# Redesigning a minibinder against thymidylate kinase

Target, thymidylate kinase from Synechococcus sp.: MFITLEGGEGVGKTTQQALLAERLQREGYACVSTREPGGTALGEALRELLLHGDPLTPLAELLLYAADRAEHVNKVIAPALAVGQVVICDRFTDSTLAYQGYGRGLNLEQIRQLNHLATGGLQPQLTLWLDLAPEVGLARSRLGDKLEQEHLEFHRRVYRGFQALAAAEPQRIVRIDAGGSPLEVAARIWSVVKPRLLAAVPRP

Starting minibinder, 77 residues: MRRRRRRFYETEEEAGEFAEIARELLEEAEEDGDEDLYEVAEAALEAVEEGAEDADVFLRALFRKFNIDPYEYMRRR

In silico complex, binder last:
Amino acid sequence: MFITLEGGEGVGKTTQQALLAERLQREGYACVSTREPGGTALGEALRELLLHGDPLTPLAELLLYAADRAEHVNKVIAPALAVGQVVICDRFTDSTLAYQGYGRGLNLEQIRQLNHLATGGLQPQLTLWLDLAPEVGLARSRLGDKLEQEHLEFHRRVYRGFQALAAAEPQRIVRIDAGGSPLEVAARIWSVVKPRLLAAVPRP
Amino acid sequence: MRRRRRRFYETEEEAGEFAEIARELLEEAEEDGDEDLYEVAEAALEAVEEGAEDADVFLRALFRKFNIDPYEYMRRR
């Protein structure tokens, strides 16, 4: 089962990924936690350029995310899924639509075509959109990367992007209220994930 | 309600030591600019400070995600 976590800055994706992976393992599922950009040797190098390097033109930025994704799908995600592992990926194709599309103003249909090329058509079966107001999420994030340093209006466009994506694919993209304690958020996540796991692999 | 698994730590002293490791990790993450470690360590400490019944789950998730053996870490002072 391929699960992705999506959302703006400071919404708690890393914490919720760690908690979900711990929960899945306690429930007896083999799982892989990974992230984008990253997850491969190439991906870690690209992550440095994308998040901490010199400014990039929007098209160059988009193509680097696509290259990272192509390598990551081929070397990490697809192989893990082929052997029956649950994959939990922190950011995927929806992030590129939200950030490069809605945020930067690049053409959404071209981004969709590029995502399809990079993934070979692989889609998440479930995307958990951690919904938190951009102002709140940015206030939590104090370490600063290039995306966190963008103006608040950029992050509001990204947020509206995730809203639009969730509205368009409500069966795949499930909104999770990211307000409250991490345990409350983890419980909301588990309430969505558990039925999907049972439906995909019915137990005897 | 099902009985929960046995706690990750066996004593209140171990719980306090694991929380201190999380605090040290948070400080290291802040110095190094490690946003992922910072987020998870902060969440674990928050759960401990609130007296959350499942605080040990957060500590376990933290140490597992970042491949940290808390007993080995304690030996390093």

The site centred on the target helix running from Lys13 to Arg26. Binder helix 2 met its start, around target Gly12, Thr14 and Thr15, while binder helix 3 lay along target Ala18, Leu19 and Glu22 and reached the neighbouring Pro182 and Leu183. All structures and binding outcomes here were computed, not measured.

## Trial 1

Binder Arg5 went to Trp, Glu39 to Ser and Ala61 to Met. Arg5 had sat near target Arg26, Glu39 had hydrogen-bonded to target Thr14 and Thr15, and Ala61 had rested on target Ala18 and Leu19.

The model suggested that these substitutions left affinity far lower than before, so the starting design remained the running best. No reliable pose emerged. Serine was probably too short to reach the threonines, and methionine may have crowded the target helix.

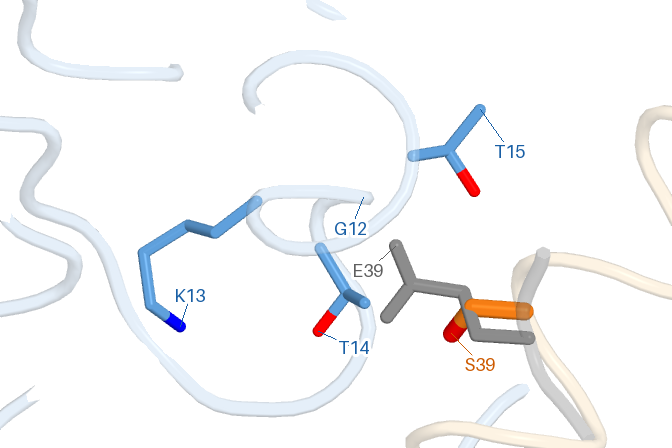
Glu39 to Ser beside target Gly12 through Thr15, with the old side chain gray, the new one orange and target residues blue. These views use one predicted model apiece and draw its polar contacts as dashes; the text follows the consensus of the predictions, so the two can differ.

## Trial 2

Binder Gly33, Glu35, Val57 and Arg60 all went to Asp. The first two had bordered target Leu143, Val57 had grazed target Leu19, Glu22 and Arg26, and Arg60 had formed a salt bridge with Glu22.

The change seemed to hurt predicted binding badly and was dropped. The binder could not be placed with confidence. Aspartates at 57 and 60 would plausibly repel target Glu22, which arginine had attracted.

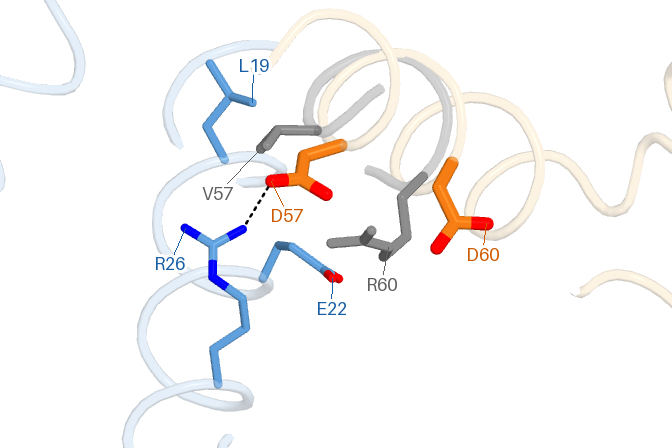
Arg60 to Asp and Val57 to Asp, with target Leu19, Glu22 and Arg26.

## Trial 3

The binder substitutions were Arg5 to Tyr, Asp34 to Phe, Asp36 to Gln and Glu39 to Gln. Arg5 had neighboured target Arg26, and Asp34 had lacked a steady partner. Asp36 had engaged target Thr14 and Arg35, and Glu39 both threonines.

The variant was predicted to bind far less readily and was discarded. Its position was uncertain. Glutamine can hydrogen-bond but lacks the negative charge that likely suited Arg35 and the backbone NH groups exposed at the start of the target helix.

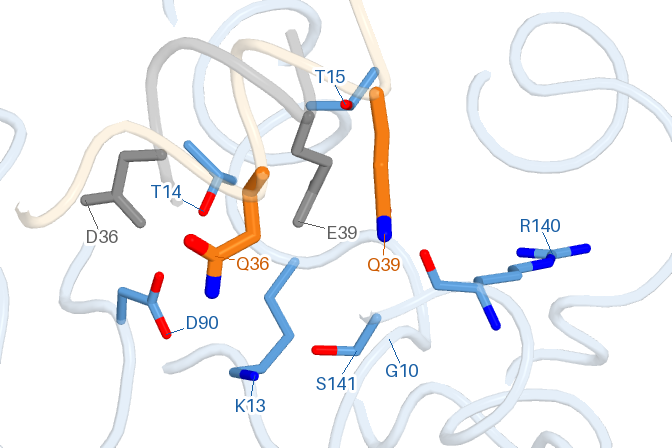
Glu39 to Gln and Asp36 to Gln, overlaid on the earlier pose near target Lys13, Thr14 and Thr15.

## Trial 4

Binder Glu35 and Glu39 went to Asp, Arg60 to Leu and Arg64 to Met. Glu35 had touched target Leu143 and Glu39 the threonines, while both arginines had paired with target Glu22.

These substitutions were expected to weaken the complex greatly and were not kept. No dependable arrangement was found. Hydrophobic side chains cannot replace the salt bridges to Glu22, and the shorter acid at 39 may have fallen short of its partners.

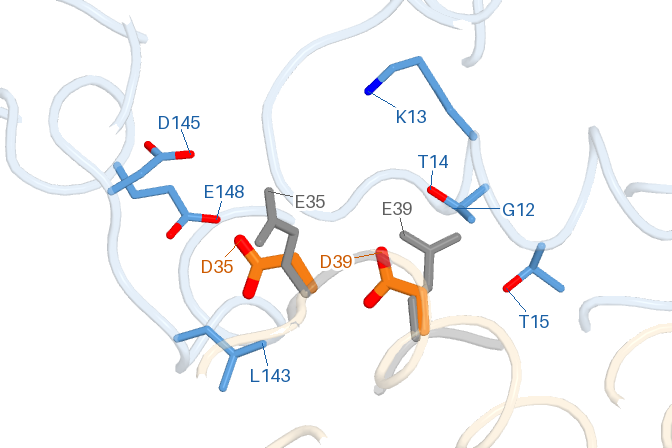
Glu39 to Asp and Glu35 to Asp, overlaid on the earlier pose near target Thr14, Thr15 and Leu143.

## Trial 5

Binder Glu35 went to Asp, Val40 to Leu and Lys65 to Ala. Glu35 had contacted target Leu143, and Val40 target Thr14. Lys65 had lain across target Thr14 and Ala18, hydrogen-bonding to Gln17.

According to the prediction, this variant bound far worse than the running best, which stood. The docking was unresolved. Leucine may have been too bulky beside Thr14, while alanine would give up most of the lysine's contact surface.

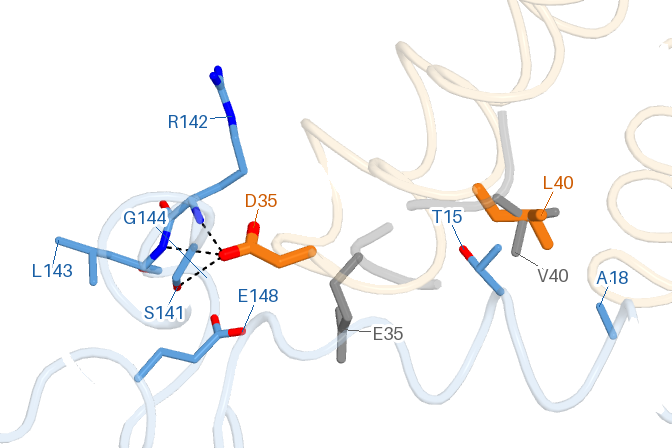
Glu35 to Asp and Val40 to Leu, with target Thr15, Ala18, Arg142 and Leu143.

## Trial 6

The binder substitutions were Asp36 to Thr, Glu39 to Lys and Val57 to Leu. Both acids had hydrogen-bonded to target Thr14, and Val57 had lightly touched target Leu19, Glu22 and Arg26.

When these were introduced, the modelled complex was far weaker, and they were dropped. No trustworthy pose remained. Lysine probably put the opposite charge to the one favored at the helix start, and threonine could not keep the salt bridge to target Arg35.

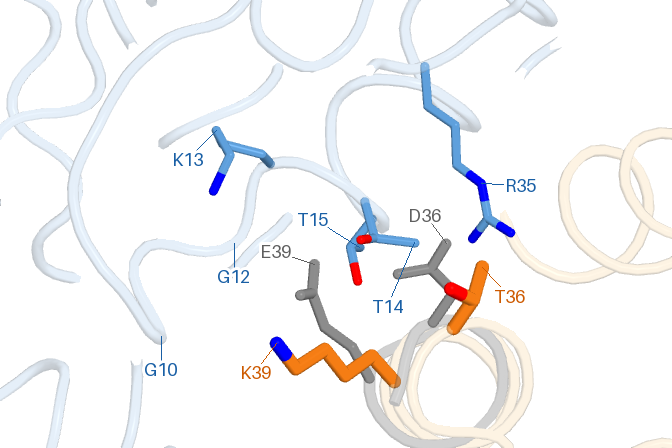
Glu39 to Lys and Asp36 to Thr, with target Lys13, Thr14, Thr15 and Arg35.

## Trial 7

In binder helix 2, Glu35 went to Val and Glu39 to Trp. Glu35 had leaned on target Leu143, while Glu39 had nestled against target Gly12, Thr14 and Thr15.

The model suggested much lower affinity, and the pair was discarded. The new contacts could not be assigned, but a large indole seemed a poor substitute for a carboxylate accepting hydrogen bonds from the backbone.

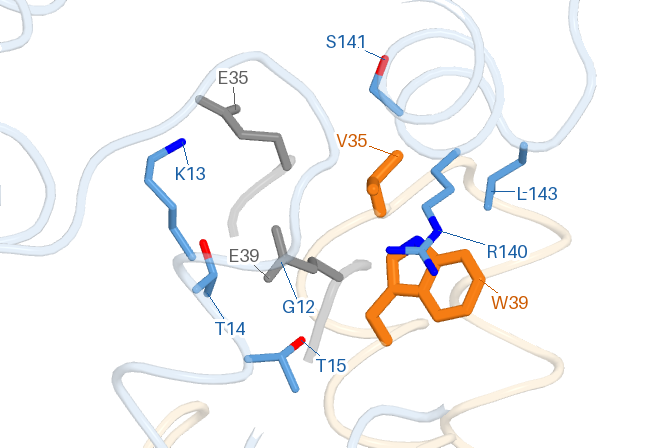
Glu39 to Trp and Glu35 to Val, with target Gly12, Thr14, Thr15 and Leu143.

## Trial 8

Binder Arg5 went to Tyr, Glu35 to Asp and Phe58 to Leu. Arg5 had been near target Arg26, Glu35 against target Leu143, and Phe58 on the hydrophobic patch of target Leu19, Pro182 and Leu183.

The change seemed to help predicted binding, and this variant became the running best. Leu58 covered the same patch, binder Val57 gained contact with Leu183, and Asp35 formed a salt bridge with target Arg142. Tyr5 had no steady partner but removed a like-charge pairing. Better charge matching or a closer fit may have contributed.

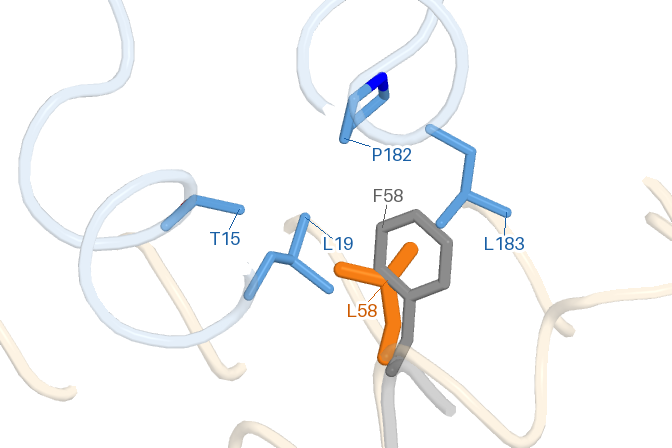
Phe58 to Leu, with target Thr15, Leu19, Pro182 and Leu183.

## Trial 9

Binder Asp36 went to Tyr, Glu39 to Gln and Asp54 to Val. Asp36 had engaged target Thr14 and Arg35, Glu39 the threonines, and loop residue Asp54 target Leu183.

The binder was now predicted to bind far less readily, so none was kept. It found no clear placement. As in trial 3, neutralising both acids at the helix start was a likely cause.

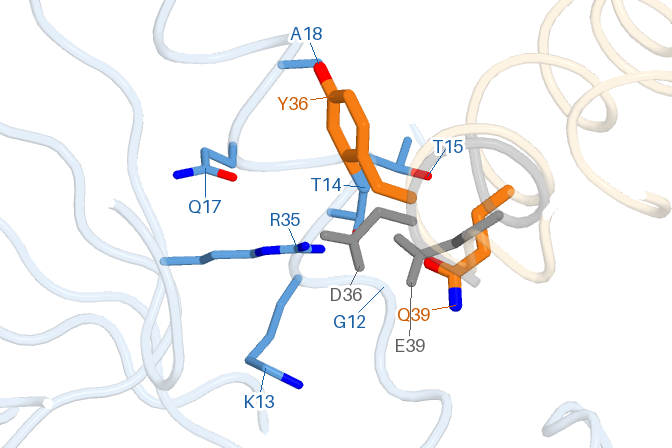
Asp36 to Tyr and Glu39 to Gln, with target Thr14, Thr15 and Arg35.

## Trial 10

Binder Glu30 and Glu49 both went to Arg. Glu30, in helix 1, had just brushed target Arg142, and Glu49, in helix 2, had made no lasting contact.

The pair was expected to leave the complex about unchanged and was not adopted. Arg30 grazed target Leu143, and Arg49 found no partner. These positions were probably too peripheral for charge reversal to matter.

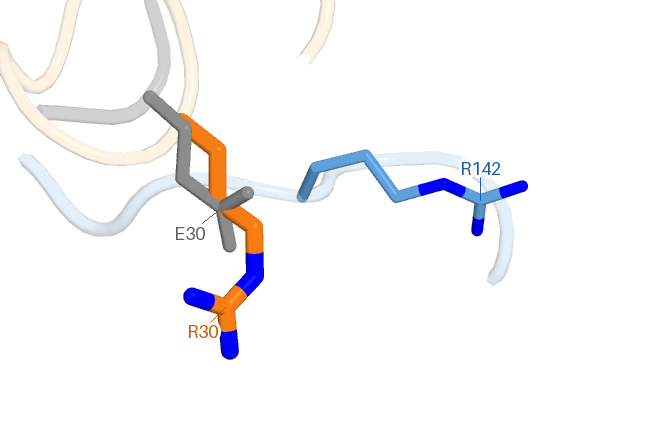
Glu30 to Arg beside target Arg142.

## Trial 11

Binder Glu53 went to Pro and Lys65 to His. Loop residue Glu53 had not engaged the target, whereas Lys65 had contacted target Thr14, Gln17 and Ala18.

According to the prediction, the variant bound better than the running best, and replaced it. His65 lay against Gln17 and Ala18 without the lysine's hydrogen bond. Binder Asp36 gained a salt bridge to target Arg47 and Val40 reached target Thr15, although Val57 lost its packing with target Leu183. Histidine may have improved the seating, or Pro53, still without a partner, may have stiffened its loop.

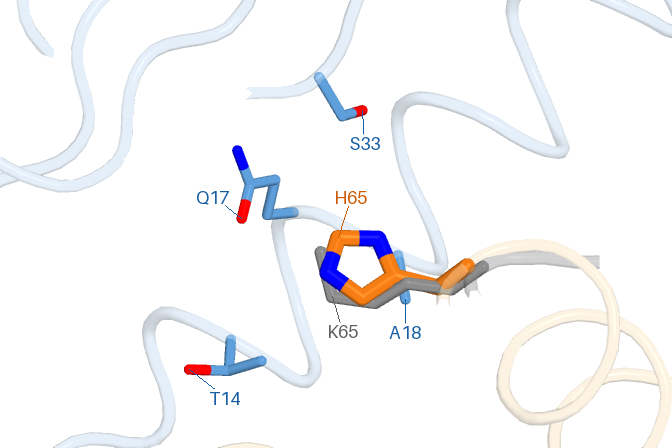
Lys65 to His, with target Thr14, Gln17, Ala18 and Ser33.

## Trial 12

Binder Tyr5 went back to Arg, and His65 to Ala. Tyr5 had lacked a steady contact, while His65 had covered target Gln17 and Ala18.

With both introduced, the computed complex was far weaker, and they were rejected. Arg5 made no lasting contact, and Ala65 only skimmed Ala18. Despite a few new contacts elsewhere, binder Glu39 lost its hydrogen bonds to target Thr15. Removing the ring may have let the binder shift.

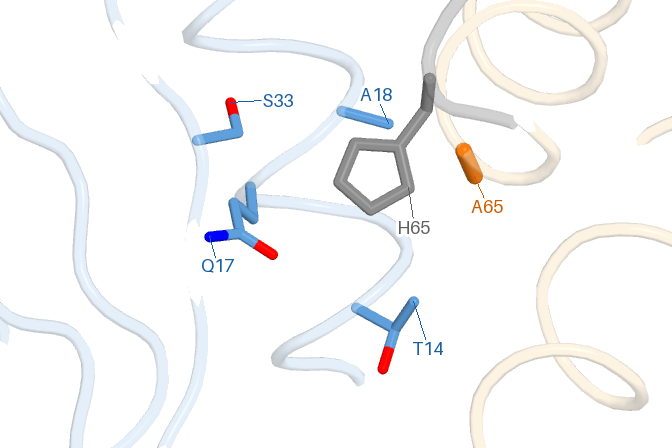
His65 to Ala, with target Thr14, Gln17, Ala18 and Ser33.

## Trial 13

Binder Phe18, in helix 1, went to Trp, and loop residue Ala52 to Val. Neither had consistently touched the target.

The model suggested that affinity stayed about where it was, and the running best stood. Trp18 remained out of contact and Val52 just reached target Leu183, apparently adding too little surface to matter.

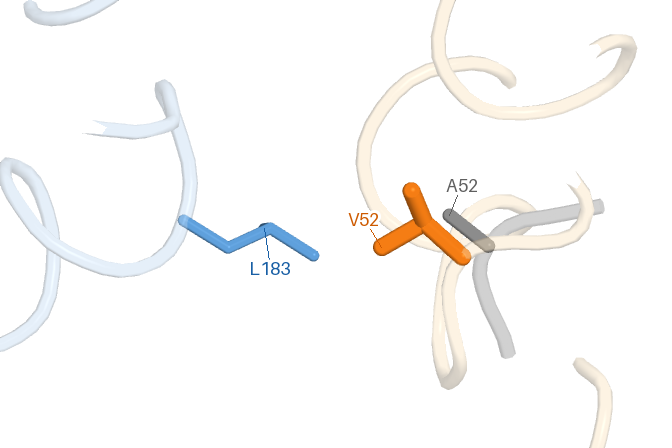
Ala52 to Val beside target Leu183.

## Trial 14

Binder Glu30 went to Arg, Arg60 to Glu and Arg75 to Leu. Only Arg60 had made steady contact, pairing with target Glu22 while lying near target Arg26.

The change seemed to hurt predicted binding and was dropped. Glu60 now faced the like charge of Glu22, and binder Arg64 lost its hydrogen bond to target Gln25. Since positions 30 and 75 stayed out of contact, the reversal at 60 was the likeliest cause.

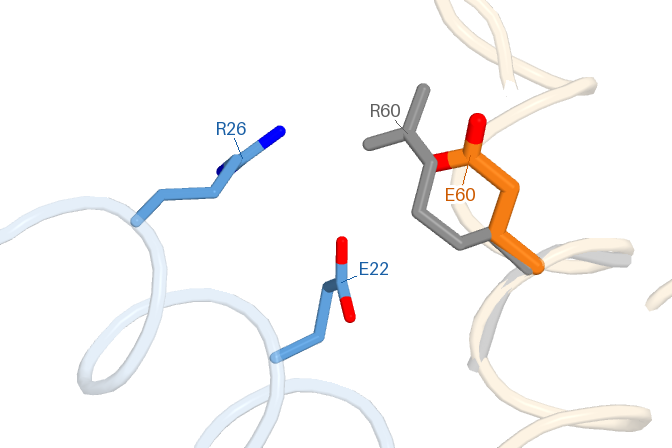
Arg60 to Glu, with target Glu22 and Arg26.

## Trial 15

The binder substitutions were Glu39 to Asp, Val40 to Leu, Arg64 to Glu and His65 to Ala. The first two had contacted target Thr14 and Thr15, Arg64 had bonded to target Glu22 and Gln25, and His65 had covered target Gln17 and Ala18.

The variant was predicted to bind much less readily and was discarded. It had no reliable pose, plausibly because both contact helices were disturbed at once.

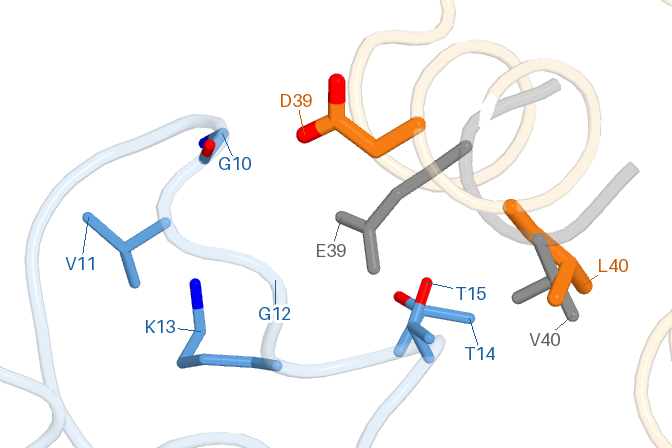
Glu39 to Asp and Val40 to Leu, with target Gly10 through Thr15.

## Trial 16

Binder Arg3 went to Ala, Phe18 to Trp and Tyr73 to Arg. Arg3 had been near target Arg23 and Arg26, and the others had lacked steady partners.

The set was expected to leave the complex essentially unchanged and was not kept. None of the new residues engaged the target. Any repulsion from Arg3 was probably small, since a terminal loop can move aside.

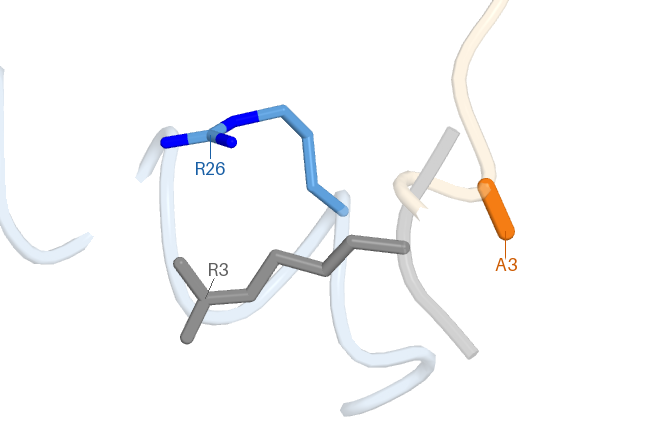
Arg3 to Ala near target Arg26, with the old binder overlaid on the new pose.

## Trial 17

Binder Tyr38 went to Asp and Val40 to Tyr. Tyr38 had rested against target Arg142, and Val40 against target Thr14 and Thr15.

According to the prediction, this variant bound far worse than the running best and was dropped. Its placement was uncertain. Tyrosine may have overfilled the space at 40, while aspartate removed the ring beside Arg142.

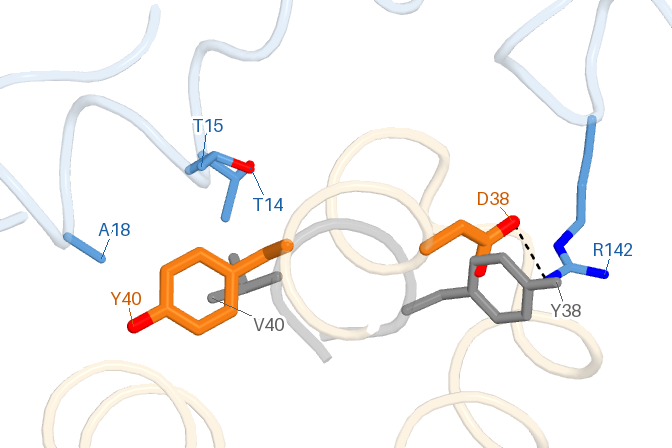
Val40 to Tyr and Tyr38 to Asp, with target Thr14, Thr15, Ala18 and Arg142.

## Trial 18

In binder helix 1, Phe18 went to Trp, Ala22 to Leu and Leu26 to Ile, alongside Ala52 to Val in a loop. None had steadily touched the target.

When these were introduced, the modelled complex was tighter, and all four were kept. Val52 grazed target Leu183 and binder Tyr5 settled against target Arg26, but these contacts explained little. Trp18 and Val52 had made no clear difference in trial 13, so Leu22, Ile26 or both seemed necessary, perhaps through the binder's internal packing.

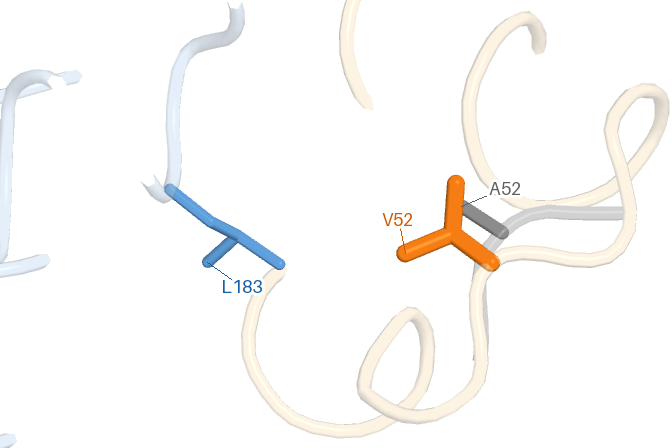
Ala52 to Val, with target Leu183.

## What this target wants from a binder

The best design overall came from trial 18: MRRRYRRFYETEEEAGEWAEILRELIEEAEEDGDDDLYEVAEAALEAVEEGVPDADVLLRALFRHFNIDPYEYMRRR

It carried the substitutions of trials 8, 11 and 18, had a confidently modelled interface, and was predicted to bind far better than the start.

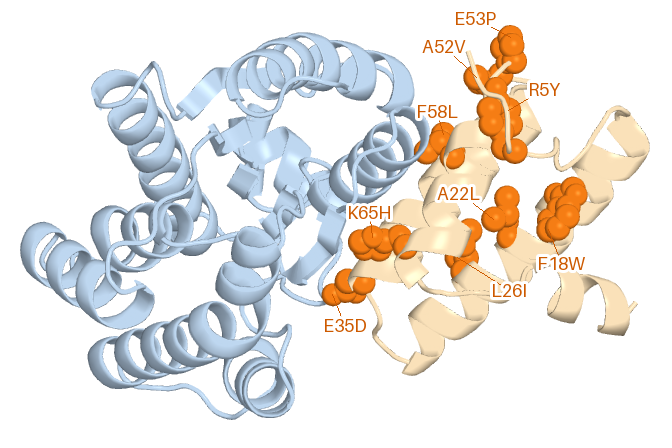
The final complex, with the target pale blue, the binder pale orange and side chains differing from the start as orange spheres.

On binder helix 2, the predictions favored Glu39 for hydrogen bonds to target Thr14 and Thr15, Asp36 for salt bridges to target Arg35 and Arg47, and a compact Val40. On helix 3, they favored hydrophobic Val57 and Leu58 at the target's Leu19, Pro182 and Leu183 patch, a small Ala61, positive Arg60 and Arg64 facing target Glu22, and His65 against target Gln17 and Ala18.

The predictions disfavored every variant that replaced binder Asp36 or Glu39, enlarged position 40 or 61, removed arginine from 60 or 64, or trimmed 65 to alanine. Each came with other substitutions, so the individual costs were inferred, but these were the changes to avoid.